# A nanobody against Clostridium FliT

The target is the flagellar protein FliT from Clostridium.

Target sequence: MNELRESLVKFNKLTLKIINNIKEGNIDSIDSLMDDRQEIINLIESIDYSKEEFIEICTELKIIENNNELEKMIKNKKEELRNEIGELKVTRKANSGYNHRNSNGLIFSKKI

Starting nanobody, numbered sequentially along the chain: EVQLVESGGGLVQAGGSLRLSCVASGITVRDNALAWYRQPPGNERDWVATIYLDNISYADSVKGRFTVSRDNAKNTLYLQMNSLEPEDTATYYCWDADDSIWGQGTLVTVSS

Co-folded model of the target and the binder:
């Protein structure tokens, strides 16, 4: 029984399901699906496998391509929402307390 | 309860063709990630193919010879096997990735 392949099939299915839901505008289940995907990642991390076997299966299932598409879609959706909320009325409020040109200093990651 | 029942196995000569069926209940073949696996006599189960939505992947050993399809009205997954070789001799299993459920399997024997 190939536990790695079975887990990667489940991972890829969840990725594709999230992509499909985003394309259809069905956002209600995305958080739970992302949690399920993370549980599979945690399981995969506990499995003993070679790097070569992992790469082979990912190539067969096109996992990297699908994951990259999902990441892009999530980034685009976050950007879309931020632009709609943050820029609609806030432009005039941004003159104080917010980023003054190229400052990445708001909400700094100093507690990293 | 999720149940998968394979059928269509039998004895076939090398170069021949055979179509396997997997009838599902408790899930739909339209909405679930499904796979075909095979277990050669005395060996571990090997992955054959996976299908979810429009995404279908095949093991290199069967590409171009085997085709997966679905009939949503009959809730049935198919595996069309062409150009069969003695090395394709195995018990073939349908697998539901979402529930980690296996069918009972159907035996395919390919003679020279």
């Amino acid at each position: 029984m190939n536990e790695l392949r079975e887990s990667l099939v489940k991972f890829n299915k969840l990725t594709l399901k999230i992509i499909n839901n985003i394309k259809e505008g069905n956002i209600d289940s995305i958080d739970s699906l992302m949690d399920d995907r993370q549980e599979i990642i945690n399981l995969i991390e506990s499995i003993d496998y070679s790097k070569e076997e992992f790469i082979e299966i990912c190539t067969e299932l096109k996992i990297i391509e699908n994951n990259n598409e999902l990441e892009k879609m999530i980034k685009n959706k976050k950007e879309e929402l931020r632009n709609e909320i943050g820029e609609l009325k806030v432009t005039r409020k941004a003159n104080s307390g917010y980023n003054h040109r190229n400052s990445n200093g708001l909400i700094f990651s100093k507690k990293i | 309860e999720v149940q998968l029942v394979e059928s269509g196995g039998g004895l076939v000569q090398a170069g021949g063709s055979l179509r396997l069926s997997c009838v599902a209940s408790g899930i739909t073949v339209r909405d679930n990630a499904l796979a075909w696996y095979r277990q050669p006599p005395g060996n571990e189960r090997d992955w054959v193919a996976t299908i979810y939505l429009d995404n279908i992947s095949y093991a290199d050993s069967v590409k171009g010879r085997f085709t997966v399809s679905r009939d949503n009205a009959k809730n049935t997954l198919y595996l069309q096997m062409n150009s069969l070789e003695p090395e394709d001799t195995a018990t073939y299993y349908c697998w539901d990735a979402d529930d980690s459920i296996w069918g009972q399997g159907t035996l395919v024997t390919v003679s020279s």

Every structure and outcome here comes from computation rather than measurement.

## 1. Tyr52Lys

Does Tyr52Lys, in the binder's CDR2, strengthen or weaken the predicted complex? It weakens it greatly. Tyrosine lies against the target's Lys13, Leu16 and Lys17, whereas the lysine variant finds no reliable pose. Losing a broad ring and adding positive charge beside two lysines could both be costly. The starting design remains the parent, the best design so far, on which each variant is built.

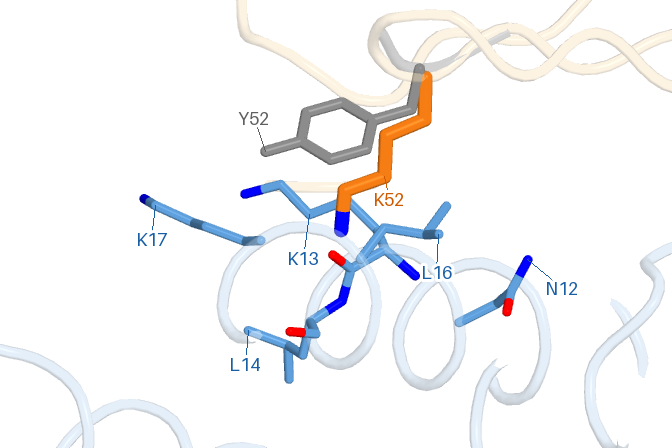
Tyr52Lys laid onto the parent's pose near target Lys13, Leu16 and Lys17, with the old side chain gray, the new one orange and target residues blue. Each close-up shows one of several predicted models, with close polar atoms joined by dashes; the text counts only contacts that most of the models share.

## 2. Asp98Leu

Is there any binding benefit from Asp98Leu in CDR3? None: it is a major predicted liability. The binder's aspartate rests against target Lys13 and forms a salt bridge with it. Leucine cannot pair with that charge, which may be why the variant has no convincing placement. Asp98 stays.

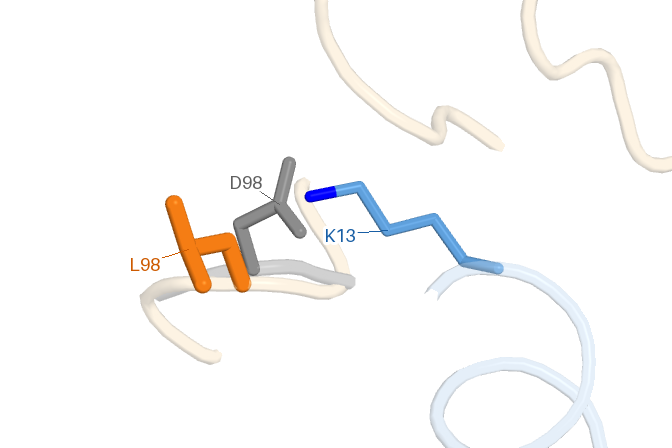
Asp98Leu laid onto the parent's pose, with target Lys13.

## 3. Trp95Arg

How does Trp95Arg change predicted binding? It erodes it severely. This CDR3 tryptophan covers the target's Glu6 and Val9, and with arginine the docking becomes uncertain. Arginine could in principle pair with Glu6, but it is probably a poor replacement for a large, flat ring over valine. Trp95 is retained.

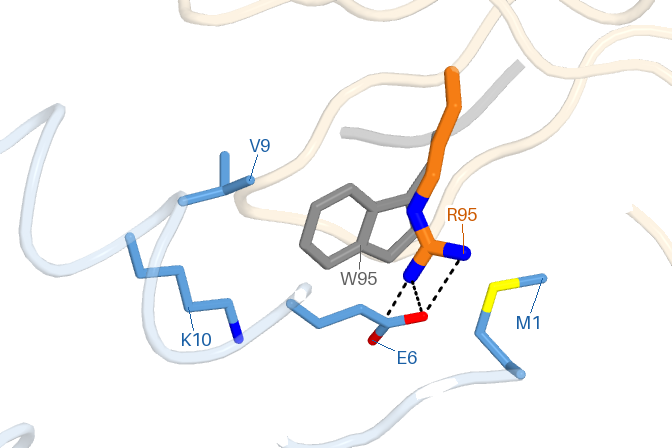
Trp95Arg with target Met1, Glu6, Val9 and Lys10.

## 4. Asn55Ser

Does Asn55Ser in CDR2 make the modelled complex stronger or weaker? It does neither to any clear degree. Asparagine sits against target Leu16, while the shorter serine only grazes it. That packing apparently contributes little, and with nothing gained the parent keeps Asn55.

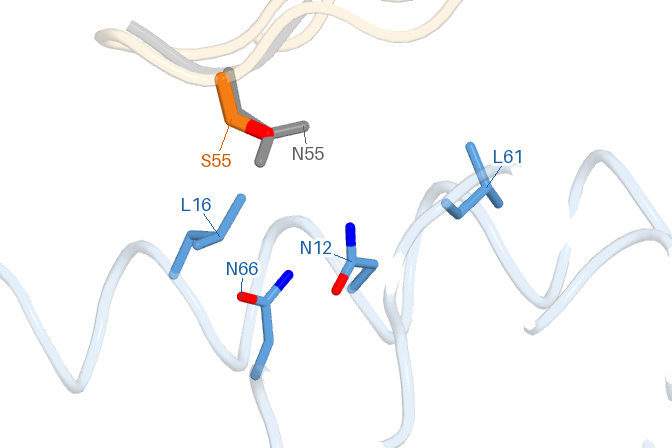
Asn55Ser with target Asn12, Leu16, Leu61 and Asn66.

## 5. Asn55Thr

Is any benefit expected from Asn55Thr at the same position? No, it is a serious liability. Where asparagine meets target Leu16, threonine leaves the binder without a dependable pose. Threonine differs from the tolerated serine by just a methyl group, so branching next to the backbone may crowd the site or disturb the loop. The parent is unchanged.

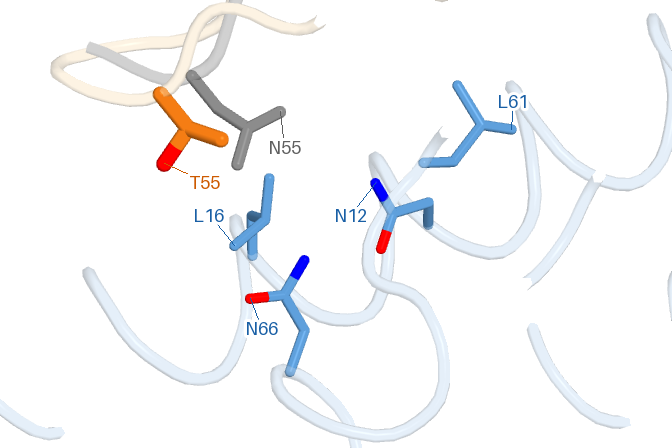
Asn55Thr with target Asn12, Leu16, Leu61 and Asn66.

## 6. Tyr52Trp and Asn55Ile

What do Tyr52Trp and Asn55Ile together do to predicted binding? They erode it badly. In the parent, these CDR2 residues share the target's Leu16, and the tyrosine also reaches Lys13 and Lys17. The variant cannot be placed with confidence. Tryptophan is bulkier than tyrosine and isoleucine branches like threonine, so either could be responsible. Neither is kept.

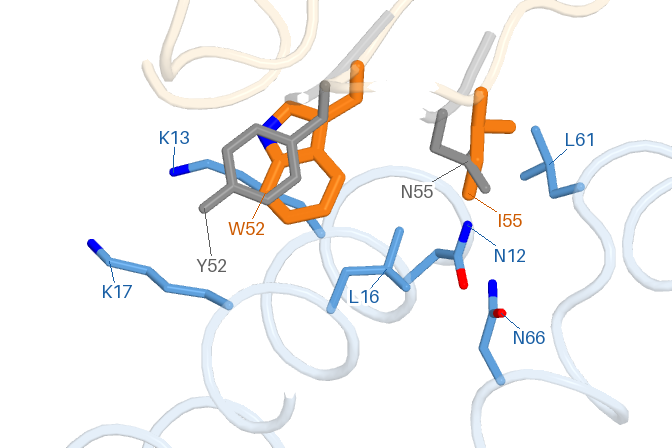
Tyr52Trp and Asn55Ile with target Asn12, Lys13, Leu16, Lys17, Leu61 and Asn66.

## 7. Ala97Ser and Ser100Asp

Do Ala97Ser and Ser100Asp, both in CDR3, strengthen or weaken the predicted complex? They strengthen it, and this variant becomes the parent. The binder's residue 97 brushes target Val9 and Lys10 both before and after. Residue 100 gives up a hydrogen bond to Lys10 and now holds a negative charge near target Glu6.

Those contacts do not explain the gain. General attraction between the aspartate and nearby Lys10 is possible, but neither substitution can be credited separately.

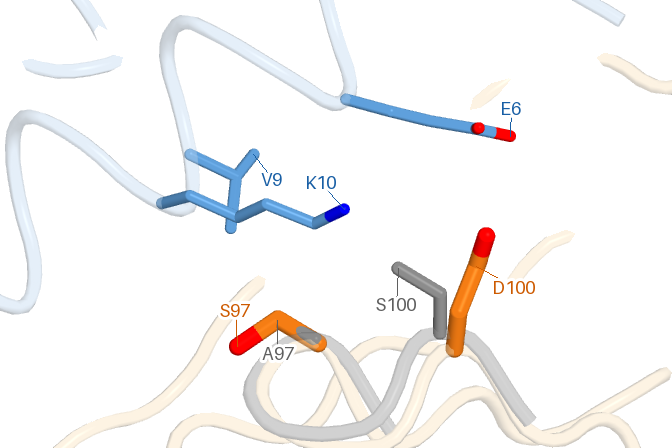
Ala97Ser and Ser100Asp with target Glu6, Val9 and Lys10.

## 8. Asp98Asn

Does Asp98Asn bring any predicted binding benefit? None, and the penalty is large. Asparagine keeps nearly the shape of the binder's aspartate but cannot form its salt bridge with target Lys13, and no trustworthy pose emerges. This close comparison suggests that the charge itself matters. Asp98 remains.

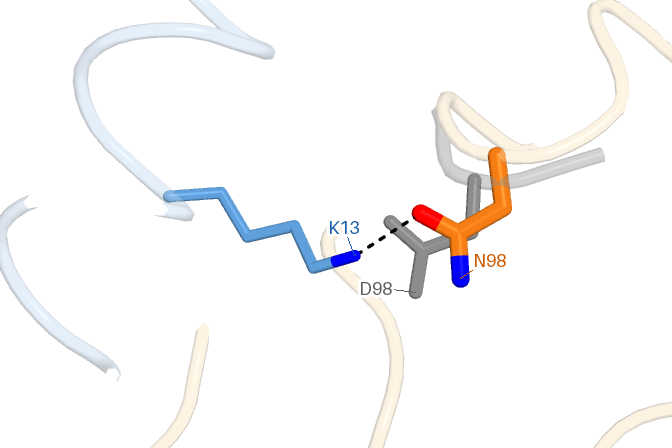
Asp98Asn with target Lys13.

## 9. Tyr52Phe

How does Tyr52Phe alter modelled binding? It erodes it sharply. Phenylalanine preserves the ring that the binder lays against target Lys13, Leu16 and Lys17, yet the complex is no longer well defined. The missing hydroxyl seems important, although the parent's packing contacts do not show why. The tyrosine stays.

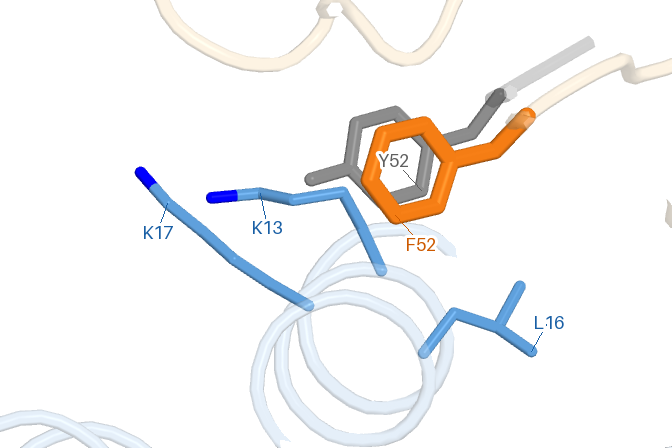
Tyr52Phe with target Lys13, Leu16 and Lys17.

## 10. Asp31Trp

Is the predicted complex stronger or weaker with Asp31Trp in CDR1? It is much weaker. The binder's aspartate has only a glancing contact with target Lys13, but tryptophan leaves the binding orientation unresolved. So light a contact hardly explains the loss. Perhaps the negative charge helps from a distance, or the aspartate supports the loop's shape. It is retained.

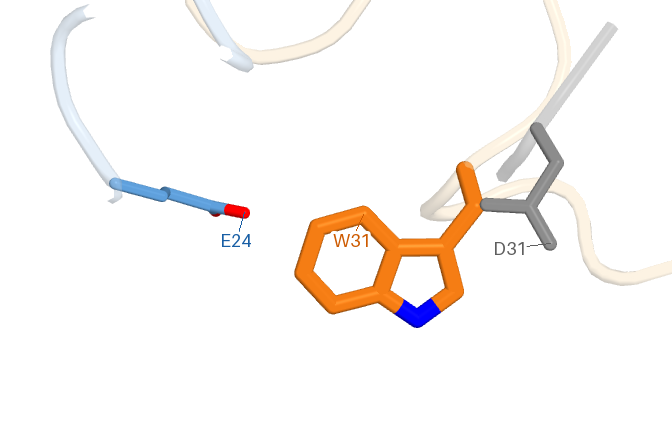
Asp31Trp with target Glu24.

## 11. Asp31Leu

Is there a binding benefit from Asp31Leu, which puts a smaller hydrophobic residue there? No, it is predicted to be a heavy liability. The aspartate's faint contact with target Lys13 again gives way to an uncertain pose. Tryptophan's bulk therefore seems an incomplete explanation, and losing a charged, polar side chain fits both results. The parent stands.

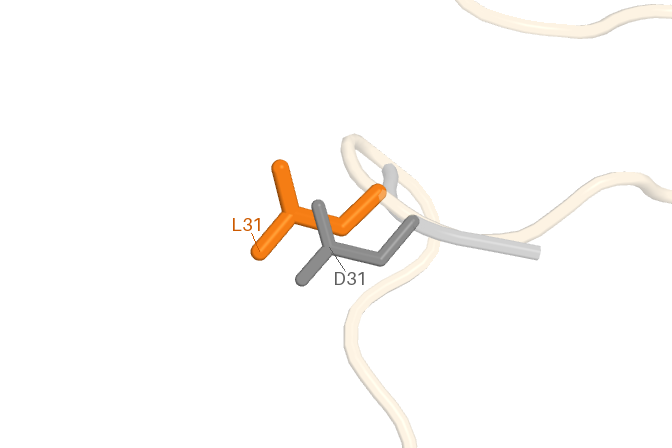
Asp31Leu, with no target residue close enough to be drawn.

## 12. Asp98Ile

What does Asp98Ile do to expected binding? It erodes it steeply. Isoleucine removes the binder's salt bridge to target Lys13, and the variant has no credible docking. Leucine, asparagine and isoleucine differ in shape and polarity but are all neutral, which points again to charge. Asp98 is kept.

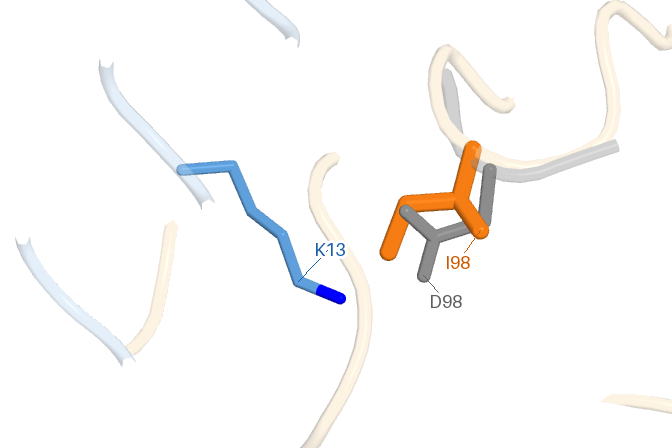
Asp98Ile laid onto the parent's pose, with target Lys13.

## 13. Asp31Ile and Asp100Leu

Do Asp31Ile and Asp100Leu tighten or loosen the modelled complex? They loosen it greatly. In the parent, Asp31 skims target Lys13 and Asp100 lies near the like-charged Glu6. Removing that possible repulsion might sound helpful, but the variant has no settled pose. Hydrophobic residues at position 31 have already fared badly alone, so this says little about Leu100. Both aspartates stay.

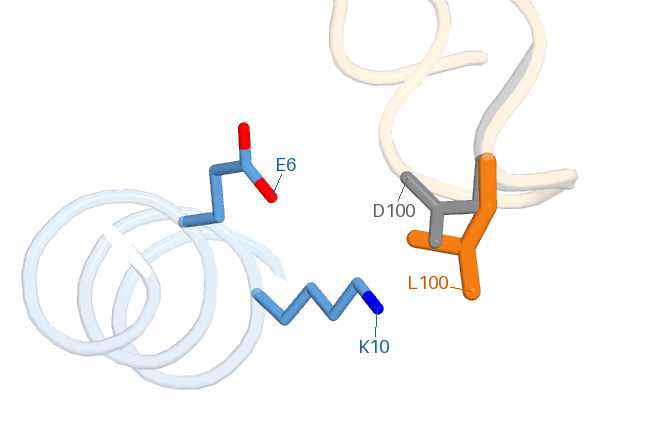
Asp100Leu, one of the paired substitutions, laid onto the parent's pose with target Glu6 and Lys10.

## 14. Ser97Gln

Does predicted binding gain anything from Ser97Gln in CDR3? No, it suffers a large loss. The binder's serine only just meets target Val9 and Lys10, and with glutamine the model cannot position the binder reliably. Alanine and serine are both accommodated here, so the longer side chain may lack room. Ser97 remains.

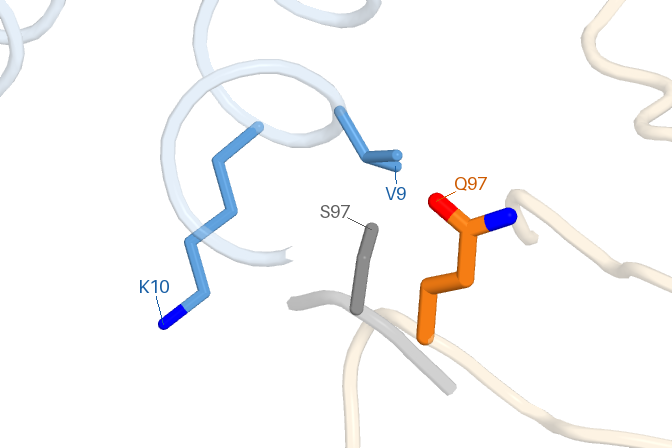
Ser97Gln with target Val9 and Lys10.

## 15. Ser57Gly

How does Ser57Gly in CDR2 affect computed binding? It erodes it severely. The binder's serine hydrogen-bonds to the backbone of target Glu60 and nestles against Leu61. Glycine has no side chain for either job and makes the chain more flexible, which could together explain why the pose becomes doubtful. The serine is kept.

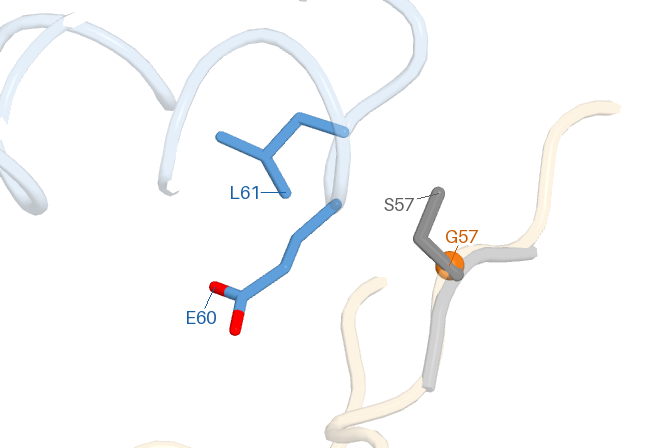
Ser57Gly with target Glu60 and Leu61.

## 16. Leu53Phe and Asp100Gly

Do Leu53Phe and Asp100Gly strengthen or weaken the predicted complex? They weaken it by a wide margin. The parent's Leu53, in CDR2, leans on target Asn20, while its Asp100 sits near Glu6. The variant yields no clear binding arrangement. The ring might crowd the target, or glycine might loosen CDR3, but the pair does not separate these possibilities. Neither carries forward.

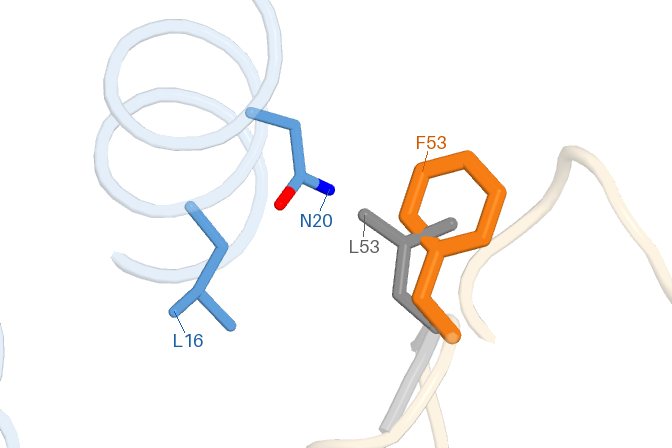
Leu53Phe, one of the paired substitutions, with target Leu16 and Asn20.

## 17. Asn55Gln

Is there any binding benefit from Asn55Gln? Yes, a predicted benefit, and this variant becomes the parent. Glutamine preserves the binder's packing against target Leu16 and adds hydrogen bonds to Asn12 and Asn66. Its extra methylene probably brings the amide within reach of these polar partners, without the branching next to the backbone that threonine introduces.

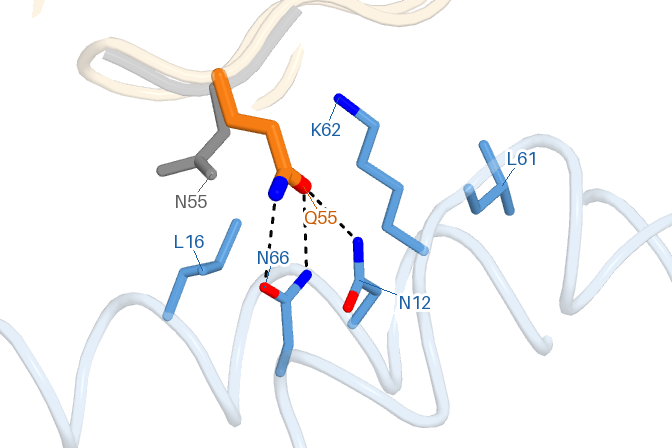
Asn55Gln with target Asn12, Leu16, Leu61, Lys62 and Asn66.

## 18. Thr50Ala

What happens to predicted binding with Thr50Ala in CDR2? It falls a long way. The parent's threonine lightly touches target Val9 and Leu61, while alanine keeps no consistent contact. Elsewhere, binder Glu44 gains a hydrogen bond to the backbone of target Met1, and binder Asp60 comes near the like-charged target Glu60. The smaller residue may leave a gap that lets the interface shift. Thr50 stays.

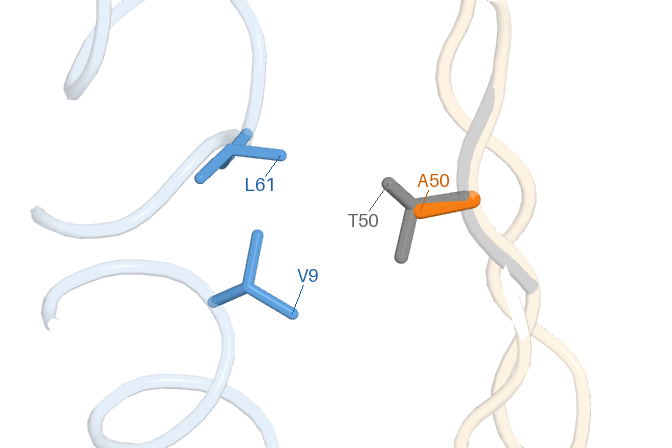
Thr50Ala with target Val9 and Leu61.

## 19. Thr50Val

Does Thr50Val strengthen or weaken the modelled complex? It strengthens it, and the substitution is kept. Valine touches target Val9 and Leu61 as lightly as threonine does. It retains the branched shape but replaces a hydroxyl with a methyl, which plausibly suits these hydrophobic neighbours.

The gain may also be indirect. Binder Tyr37 now hydrogen-bonds to target Glu6, binder Leu53 packs against Leu16, and binder Asp100 is no longer close to Glu6.

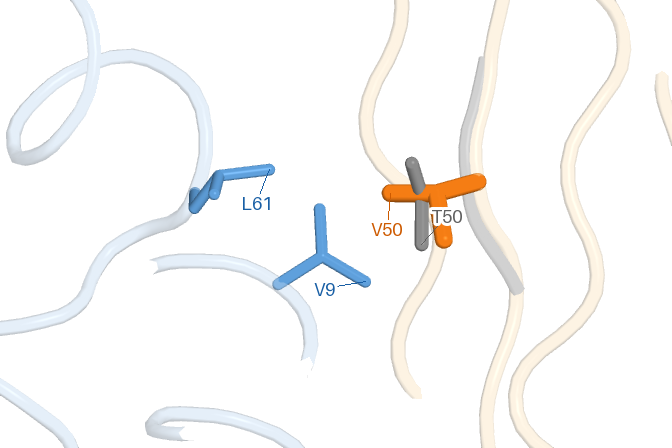
Thr50Val with target Val9 and Leu61.

## What the predictions favor against FliT

The best design overall carries Thr50Val, Asn55Gln, Ala97Ser and Ser100Asp. It is predicted to bind far better than the starting nanobody, with a confidently modelled interface.

Final sequence: EVQLVESGGGLVQAGGSLRLSCVASGITVRDNALAWYRQPPGNERDWVAVIYLDQISYADSVKGRFTVSRDNAKNTLYLQMNSLEPEDTATYYCWDSDDDIWGQGTLVTVSS

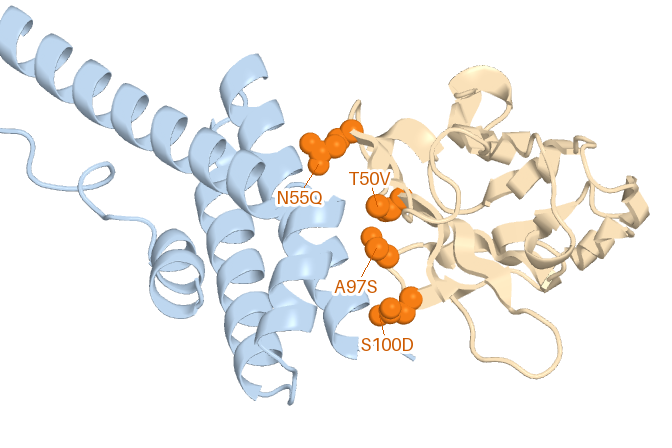
The whole final complex, with the target pale blue, the binder pale orange and side chains that differ from the start shown as orange spheres.

The predictions favor negative charge facing the target's helical lysines. Binder Asp98 pairs with Lys13, and every neutral replacement tried fares much worse. Asp100 pairs with Lys10 in the final model, although its contribution is never isolated. Asp31 also appears worth keeping despite its slight contact.

They favor particular aromatic side chains along the same stretch: binder Tyr52 over target Lys13, Leu16 and Lys17, and Trp95 over Glu6 and Val9. Further packing comes from binder Ala33 on Lys13, Leu53 on Leu16 and Asn20, and framework Trp47 on Arg5, Glu60 and Leu61.

Polar groups do best where they can reach a partner, as binder Gln55 does with target Asn12 and Asn66, Ser57 with the Glu60 backbone, and Tyr37 with Glu6. Binder position 50 prefers valine beside target Val9 and Leu61, and position 97 seems to need a small residue.

The changes to avoid, on these predictions, are neutralizing Asp98, making position 31 hydrophobic, putting arginine at 95, branching next to the backbone at 55, and shrinking 50 or 57. Tyr52 is best left alone, since even phenylalanine is predicted to be a poor substitute.